Reading mutations in a minibinder for a Bacillales phosphotransferase

The starting design is a 63-residue minibinder modelled against a phosphotransferase family protein from Bacillales. None of these binders has been made or tested, so structures and binding effects alike are predictions.

Target sequence: MKKNDAHYRSWPAGRDYIRSDACEFPQRLKDMLIEIDERSDEIFARIESLPLVLCHRDFWSANLIHAGGTIALIDWDTAGWGRAGEDLASLIADETDPEHMVEYYRRCVPAYHKGFSEEAQIPYIEDHCVYEMILLVFGYRLVGSYLRAEDDRGKKNAVRALEKIHEMKSVGSKS

Starting binder: MRTVIFDPRQDREEAIEELLEAFREAAGGDVTLEEARRRGFSFQTYHLLLAVYELLEERSRRR

Modelled complex:
Amino acid sequence: MKKNDAHYRSWPAGRDYIRSDACEFPQRLKDMLIEIDERSDEIFARIESLPLVLCHRDFWSANLIHAGGTIALIDWDTAGWGRAGEDLASLIADETDPEHMVEYYRRCVPAYHKGFSEEAQIPYIEDHCVYEMILLVFGYRLVGSYLRAEDDRGKKNAVRALEKIHEMKSVGSKS
Amino acid sequence: MRTVIFDPRQDREEAIEELLEAFREAAGGDVTLEEARRRGFSFQTYHLLLAVYELLEERSRRR
Repeated sequence: MKKNDAHYRSWPAGRDYIRSDACEFPQRLKDMLIEIDERSDEIFARIESLPLVLCHRDFWSANLIHAGGTIALIDWDTAGWGRAGEDLASLIADETDPEHMVEYYRRCVPAYHKGFSEEAQIPYIEDHCVYEMILLVFGYRLVGSYLRAEDDRGKKNAVRALEKIHEMKSVGSKS
Repeated sequence: MRTVIFDPRQDREEAIEELLEAFREAAGGDVTLEEARRRGFSFQTYHLLLAVYELLEERSRRR
């Protein structure tokens, strides 16, 4: 949980920026970020009510070394107790190449749920909870990254990633 | 630093147990194997790794 608290330190600046006249984001991204911000207390309360489970807690592409027909999952230093869905959200959105984010969301959310379907005794996390975790935690990290970026390339990359998170909302609809 | 090797050709149950041991070690050994199995999410992590493997393999085949 203390990792999730760190995003709050950059959140006030991000909340101010997206509402300011200086904000250069397309309106659809501002609307998305404002809407989730207005519900943030509810969403954090839900996240904090999720089961504590054993997680890698640094589960992102730099720690997934693909070579020789295998994947090495490295750097277990922060592994321990986290919330259900935490590793899934970080895989999809933590410094992930924007061009891969929607495909990761589309493929990995069902795969994560498949592991629960018949054998697991651990409560399953709902799709909307995963999306909200991605947007609230990593969406606002991306706003922070945009503000700290020293060049146009970094700023454009952050906006591109936010666009991909926006795109995920339509993918996350399930019957 | 610990490393877990995911190999899609490995027996599924063996792969899941390897993940479970990594999670148990990360918890400091205070958790029983049964509790680690129940709380470790190794089953879901296995399927997550398989999905990532398939995505990365698809990309490596592109020209």

The binder's short strand pairs with target I71 and L73, and its first helix rests against target W76. Its third helix runs across target Y112, F59 and L91, ending beside H100, E103 and R107. Mutations always refer to the binder. Each design is compared with the baseline, the best design so far, which begins as this one.

What happens with V4I+I5M+L48Q?

Prediction: The design underperforms in silico. Binder L48 sits among target F59, L88, L91, C108 and Y112, and glutamine loses touch with L88 and C108. A polar amide probably suits this greasy pocket poorly, though M5 also gives up target T70.

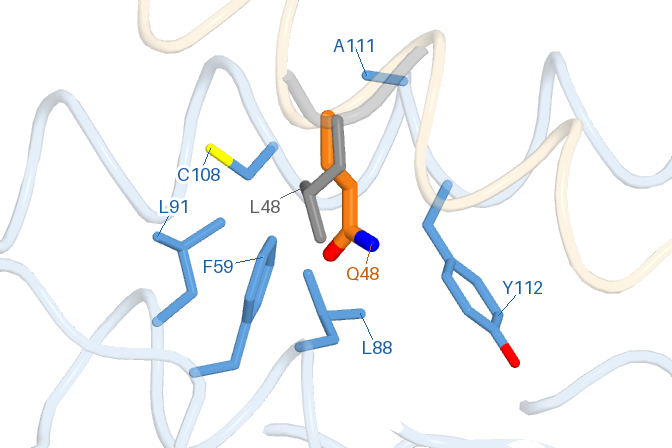
L48Q near target F59, L88 and Y112, with the old side chain gray, the new one orange and target residues blue. These views use one predicted model apiece and draw its polar contacts as dashes; the text counts only contacts that most of the models share.

How does T3S+F23L+L55E fare?

Prediction: The modelled interaction is about unchanged. E55 forms a salt bridge with target R107 but lies near the negative E103, so the effects may cancel. The smaller S3 and L23 lose target A72 and H56, respectively.

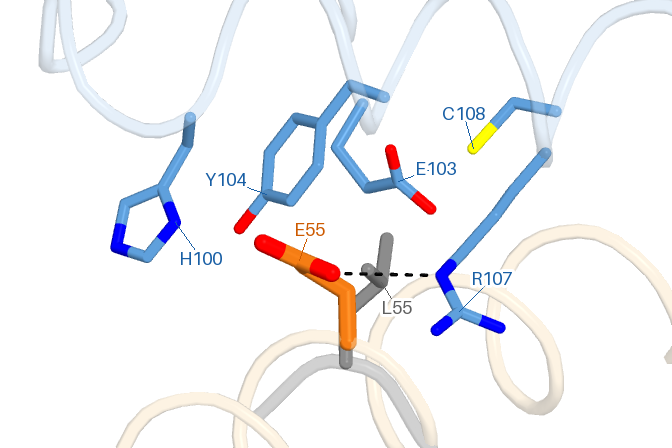
L55E beside target E103, Y104 and R107.

What does R2I+P8N+F23W do?

Prediction: It is expected to destabilize the complex. W23 hydrogen-bonds to the backbone of target C55 and G80 but leaves H56, while binder R39 loses its backbone bond to target L54. Tryptophan's bulk may displace its neighbours, though its role is not isolated.

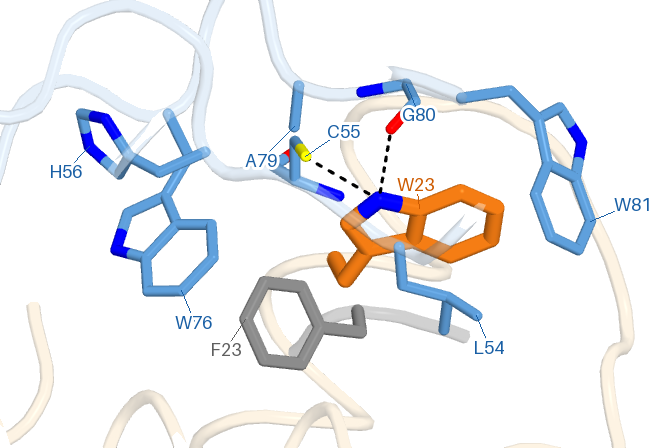
F23W among target C55, H56, W76 and G80.

What follows from A26H+R38K+Q44H?

Prediction: The design roughly matches the baseline in silico. H26 and H44 bond to the backbone of target W76 and L54, respectively. Binder R39 meanwhile loses its hold on target L52, L54 and W81, perhaps offsetting those gains.

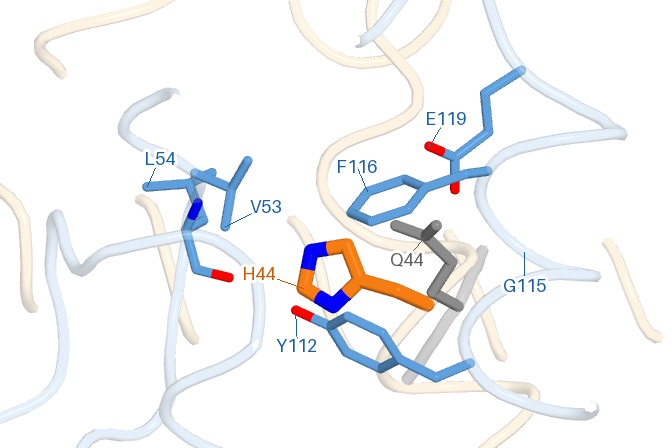
Q44H near target L54, Y112 and F116.

What is the effect of F43I+E57H+E58D?

Prediction: The computed effect is neutral. I43 covers target G115 and E119 as phenylalanine did, and D58 keeps the salt bridge to target R107. H57 drops the hydrogen bond to target H66, which appears dispensable here.

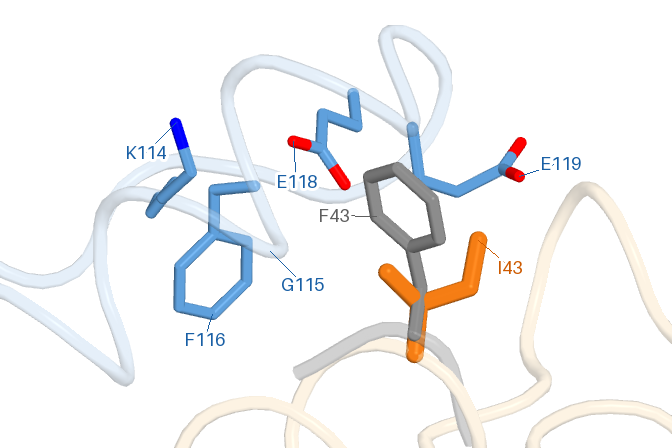
F43I next to target G115 and E119.

Where does F6A+A26F+R59Q lead?

Prediction: The modelled interaction gets weaker. Q59 still bonds to target H100 but, being uncharged, loses the salt bridge to E103. A6 keeps the strand pairing, and F26 moves from target A79 to W76 and D77. Any of these mutations could contribute.

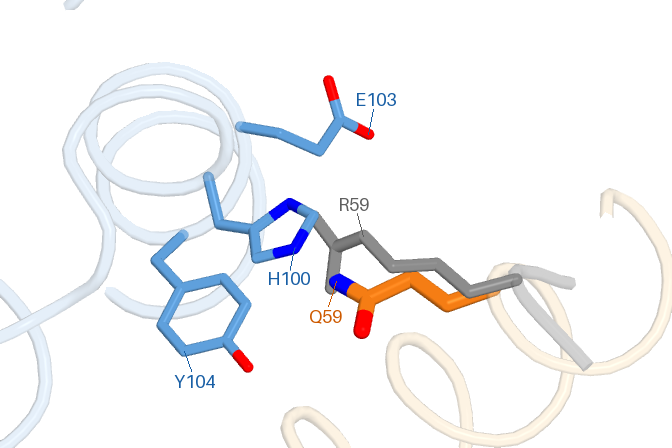
R59Q beside target H100 and E103.

How about G40L+F41A+F43P?

Prediction: The complex is expected to be about as stable as before. A41 surrenders phenylalanine's contacts with target V53, A84, Y112 and F116, and P43 retains only G115. Despite their extensive contacts, these rings seem to contribute little.

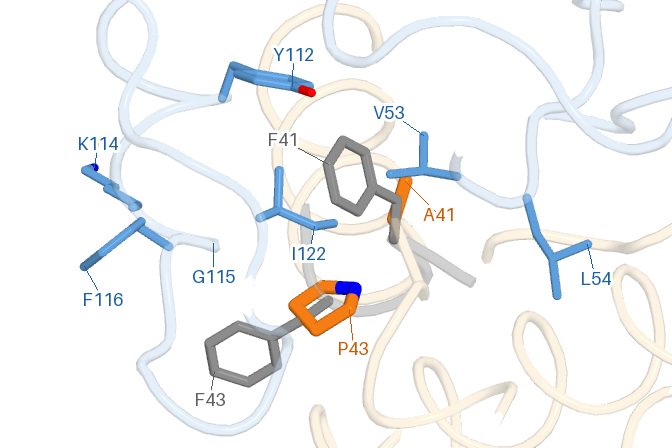
F41A and F43P near target V53, Y112, G115 and F116.

What comes of R2I+F41L+L55I?

Prediction: No clear change shows in silico. I2 stays on target W76, and I55 on E103, Y104 and R107. L41 keeps target V53 and shifts toward L54, W81 and I122, again suggesting a tolerant position.

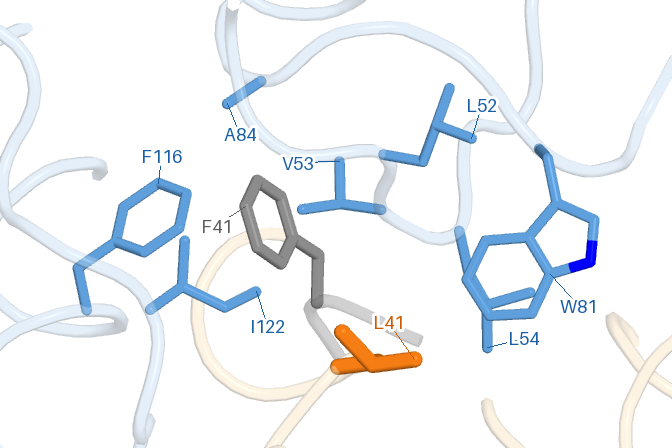
F41L among target V53, L54, W81 and I122.

What happens with R2I+Q44L+H47N?

Prediction: The design outperforms the baseline in silico. L44 brings a nonpolar side chain to target Y112 and F116 and also reaches V53. Where histidine only leaned on target A111 and K114, N47 hydrogen-bonds to the backbone of both and of Y112. These two mutations are the likelier contributors, since I2 simply stays on target W76. All three carry forward into the new baseline.

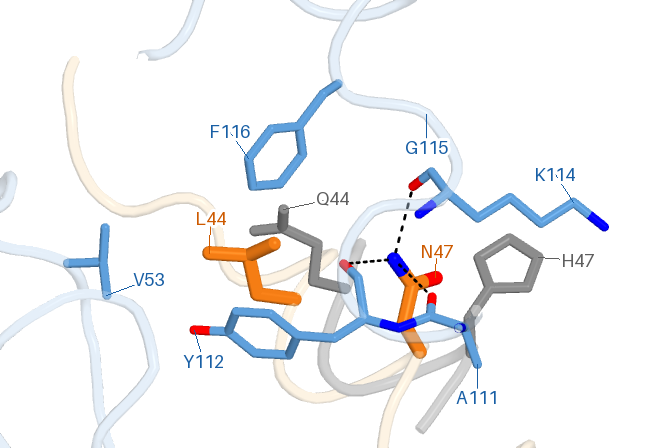
H47N and Q44L against target V53, A111, Y112 and K114.

How does F6Y+V31L+L48A fare?

Prediction: The predicted effect is strongly negative. Y6 and L31 preserve the old contacts, but alanine is too short to reach target F59, D87, L88 and Y112 as L48 did. An unfilled pocket is the likely cost, and binder N47 also loses its bond to target Y112.

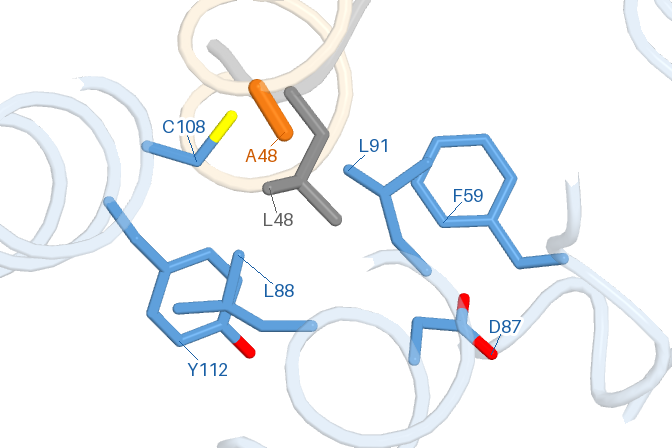
L48A facing target F59, L88 and Y112.

What does L44W+L48N+R62L do?

Prediction: The modelled interaction gets much weaker. W44 retains leucine's partners, and position 62 has little contact either way. N48 bonds to the backbone of target C108 but leaves D87, L88 and Y112. As with glutamine, an amide seems a poor substitute for leucine, though tryptophan's size may also matter.

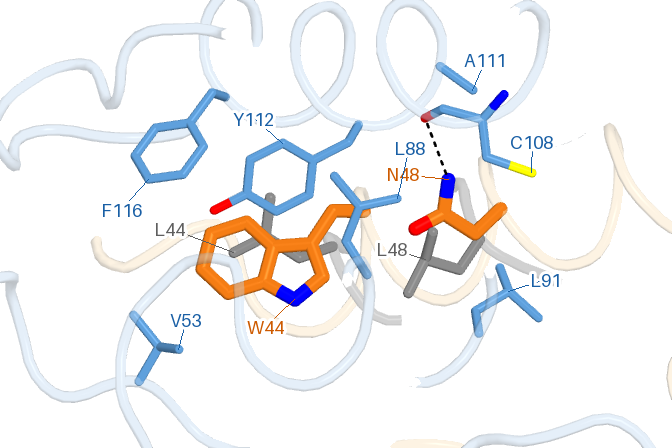
L48N and L44W near target V53, L88, C108 and Y112.

What follows from F6T+A27T+V31Y?

Prediction: These mutations are predicted to destabilize the complex. T6 touches target T70 but loses the backbone bond to I71, and binder V4 loses its own to target L73, suggesting that the strand has slipped. Y31 also lets go of target W81.

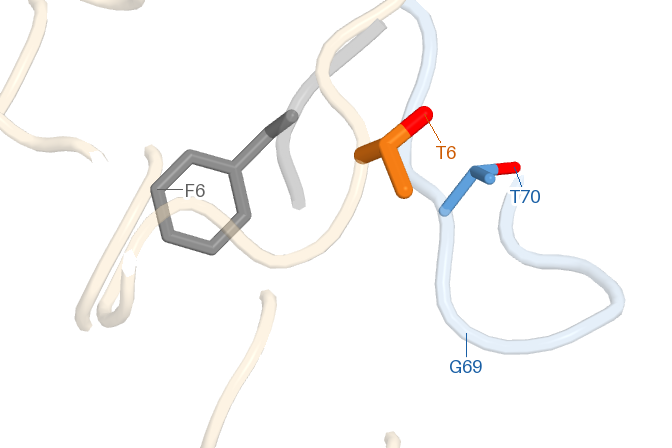
F6T near target G69 and T70, with the old binder laid onto the new pose.

What is the effect of I5S+D7N+L49I?

Prediction: The design underperforms badly in silico. S5 and N7 largely lose the strand's side-chain contacts with target T70 and A72. I49 keeps target F59 and L73 and adds I71, but branching near the backbone may suit a helix less well. The contacts alone do not explain so large a drop.

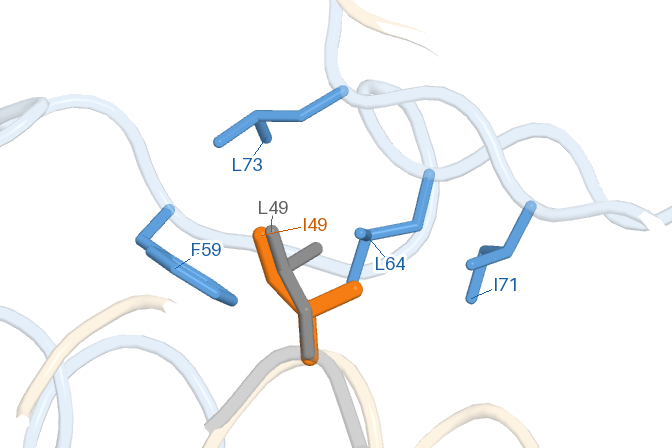
L49I among target F59, I71 and L73.

Where does I2F+V31L+R39V lead?

Prediction: The computed effect is negative. F2 stays on target W76, L31 keeps L54 and W81, and V39 settles on W81, so the mutated sites offer no clear explanation. Elsewhere, binder N47 loses its contact and hydrogen bond with target Y112.

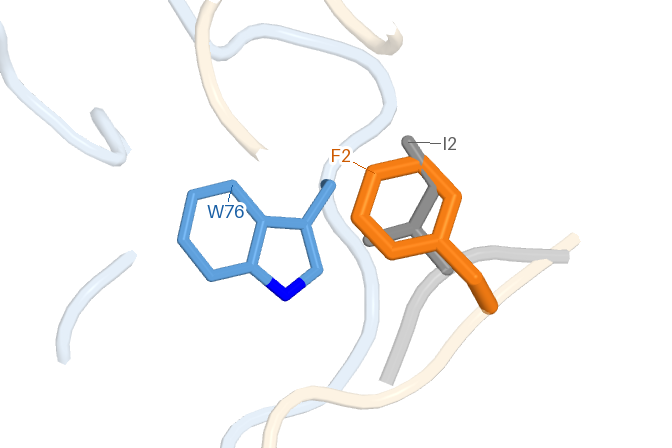
I2F against target W76.

How about P8V+N47R+L49V?

Prediction: The complex is predicted to be greatly destabilized. R47 trades asparagine's backbone bonds for a salt bridge with target E118, and places its charge near the positive K114. The shorter V49 loses target L73. Both changes plausibly outweigh the new backbone bond between V8 and target G69.

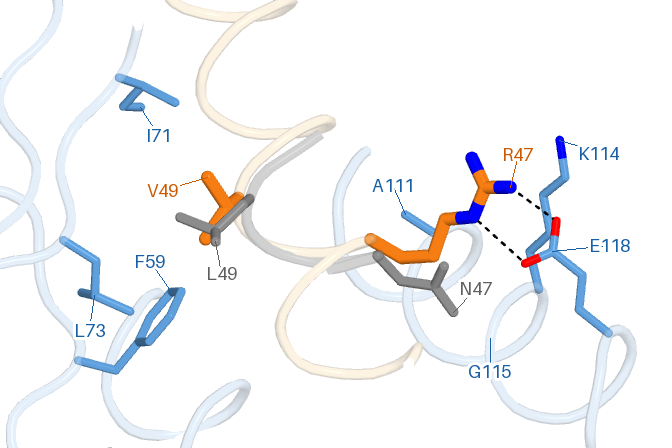
N47R and L49V near target F59, L73, K114 and E118.

What comes of F23Y+A27L+L50R?

Prediction: The modelled interaction gets stronger. Y23 keeps the ring's contacts with target L54, C55, W76 and A79, while its hydroxyl can account for a new bond to the H56 backbone. L27 reaches target G80, which alanine only grazed, and R50 has no lasting contact. The credit cannot be divided, and all three join the baseline.

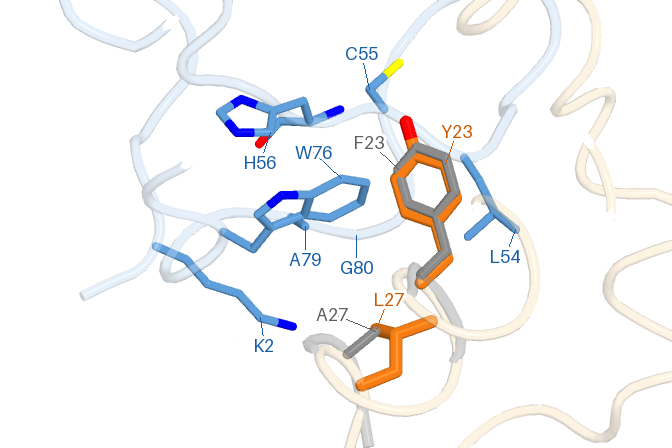
F23Y and A27L near target H56, W76, A79 and G80.

What happens with V4L+Y23R+L44Q?

Prediction: The design heavily underperforms the baseline in silico. R23 bonds to the backbone of target L54 but loses C55, H56 and A79, so a flexible, charged chain seems to fit worse than the ring. Q44 gives up target V53, while L4 behaves like valine.

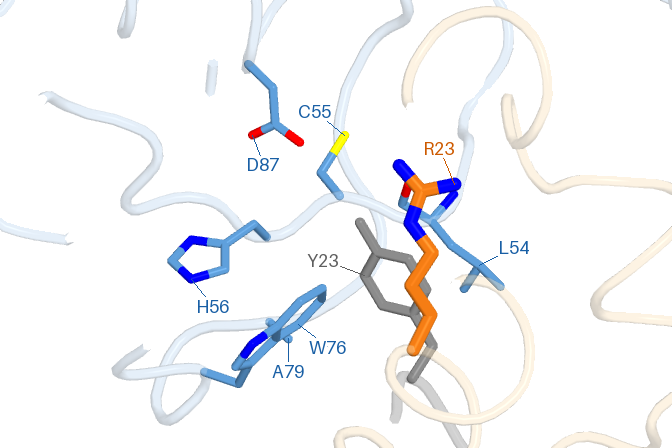
Y23R near target L54, H56 and W76.

How does L19Q+L56V+E58V fare?

Prediction: The predicted effect is severely negative, and the binder has no reliable modelled placement, so new contacts cannot be read. In the baseline, L19 touches target W76, L56 touches H66 and I71, and E58 forms a salt bridge with R107. Disturbing these separate sites together may be too much.

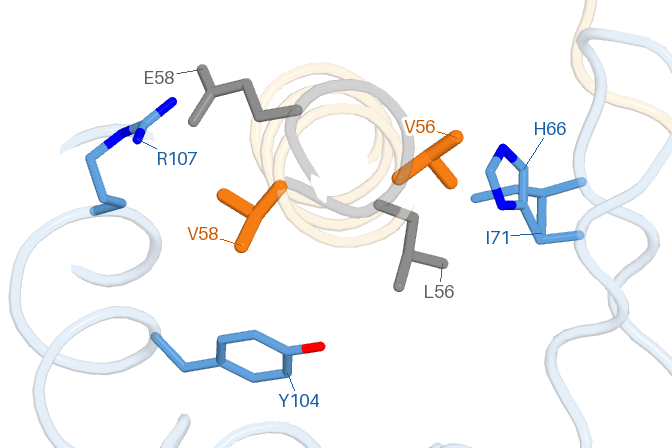
E58V and L56V near target H66, I71 and R107, with the variant laid onto the earlier design's pose.

The best design overall carries R2I+F23Y+A27L+Q44L+H47N+L50R. It outperforms the start in silico, and its interface is modelled with confidence.

Final binder: MITVIFDPRQDREEAIEELLEAYREALGGDVTLEEARRRGFSFLTYNLLRAVYELLEERSRRR

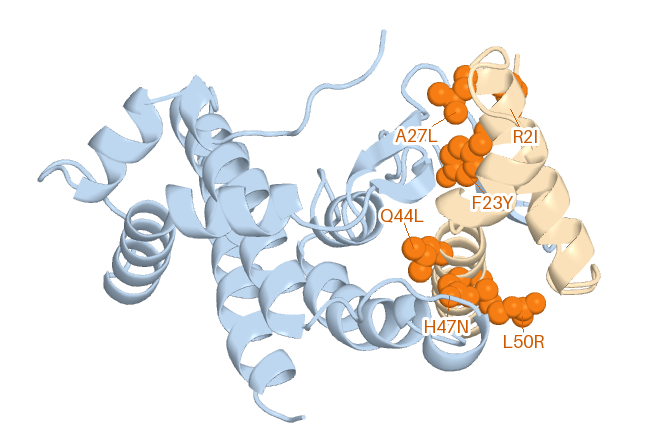
The final complex, with the target pale blue, the binder pale orange and side chains that differ from the start as orange spheres.

Because mutations came in groups, the lessons are inferences. The predictions favor a nonpolar core on the binder's third helix: leucine at 48 against target F59, L88 and Y112, leucine at 49 against F59 and L73, and leucine at 44 against V53 and Y112. Beside these, they favor asparagine at 47 to bond with the target backbone around Y112. At binder position 23 they favor tyrosine, which touches target W76 and bonds to H56. They also favor keeping the binder's strand paired with target I71 and L73, with F6 and a nonpolar residue at 5.

Binder positions 41, 43, 55 and 57 appear more forgiving. The predictions argue against small or polar residues at 48, isoleucine or valine at 49, arginine at 47, and arginine or tryptophan at 23, even where these add a hydrogen bond or salt bridge.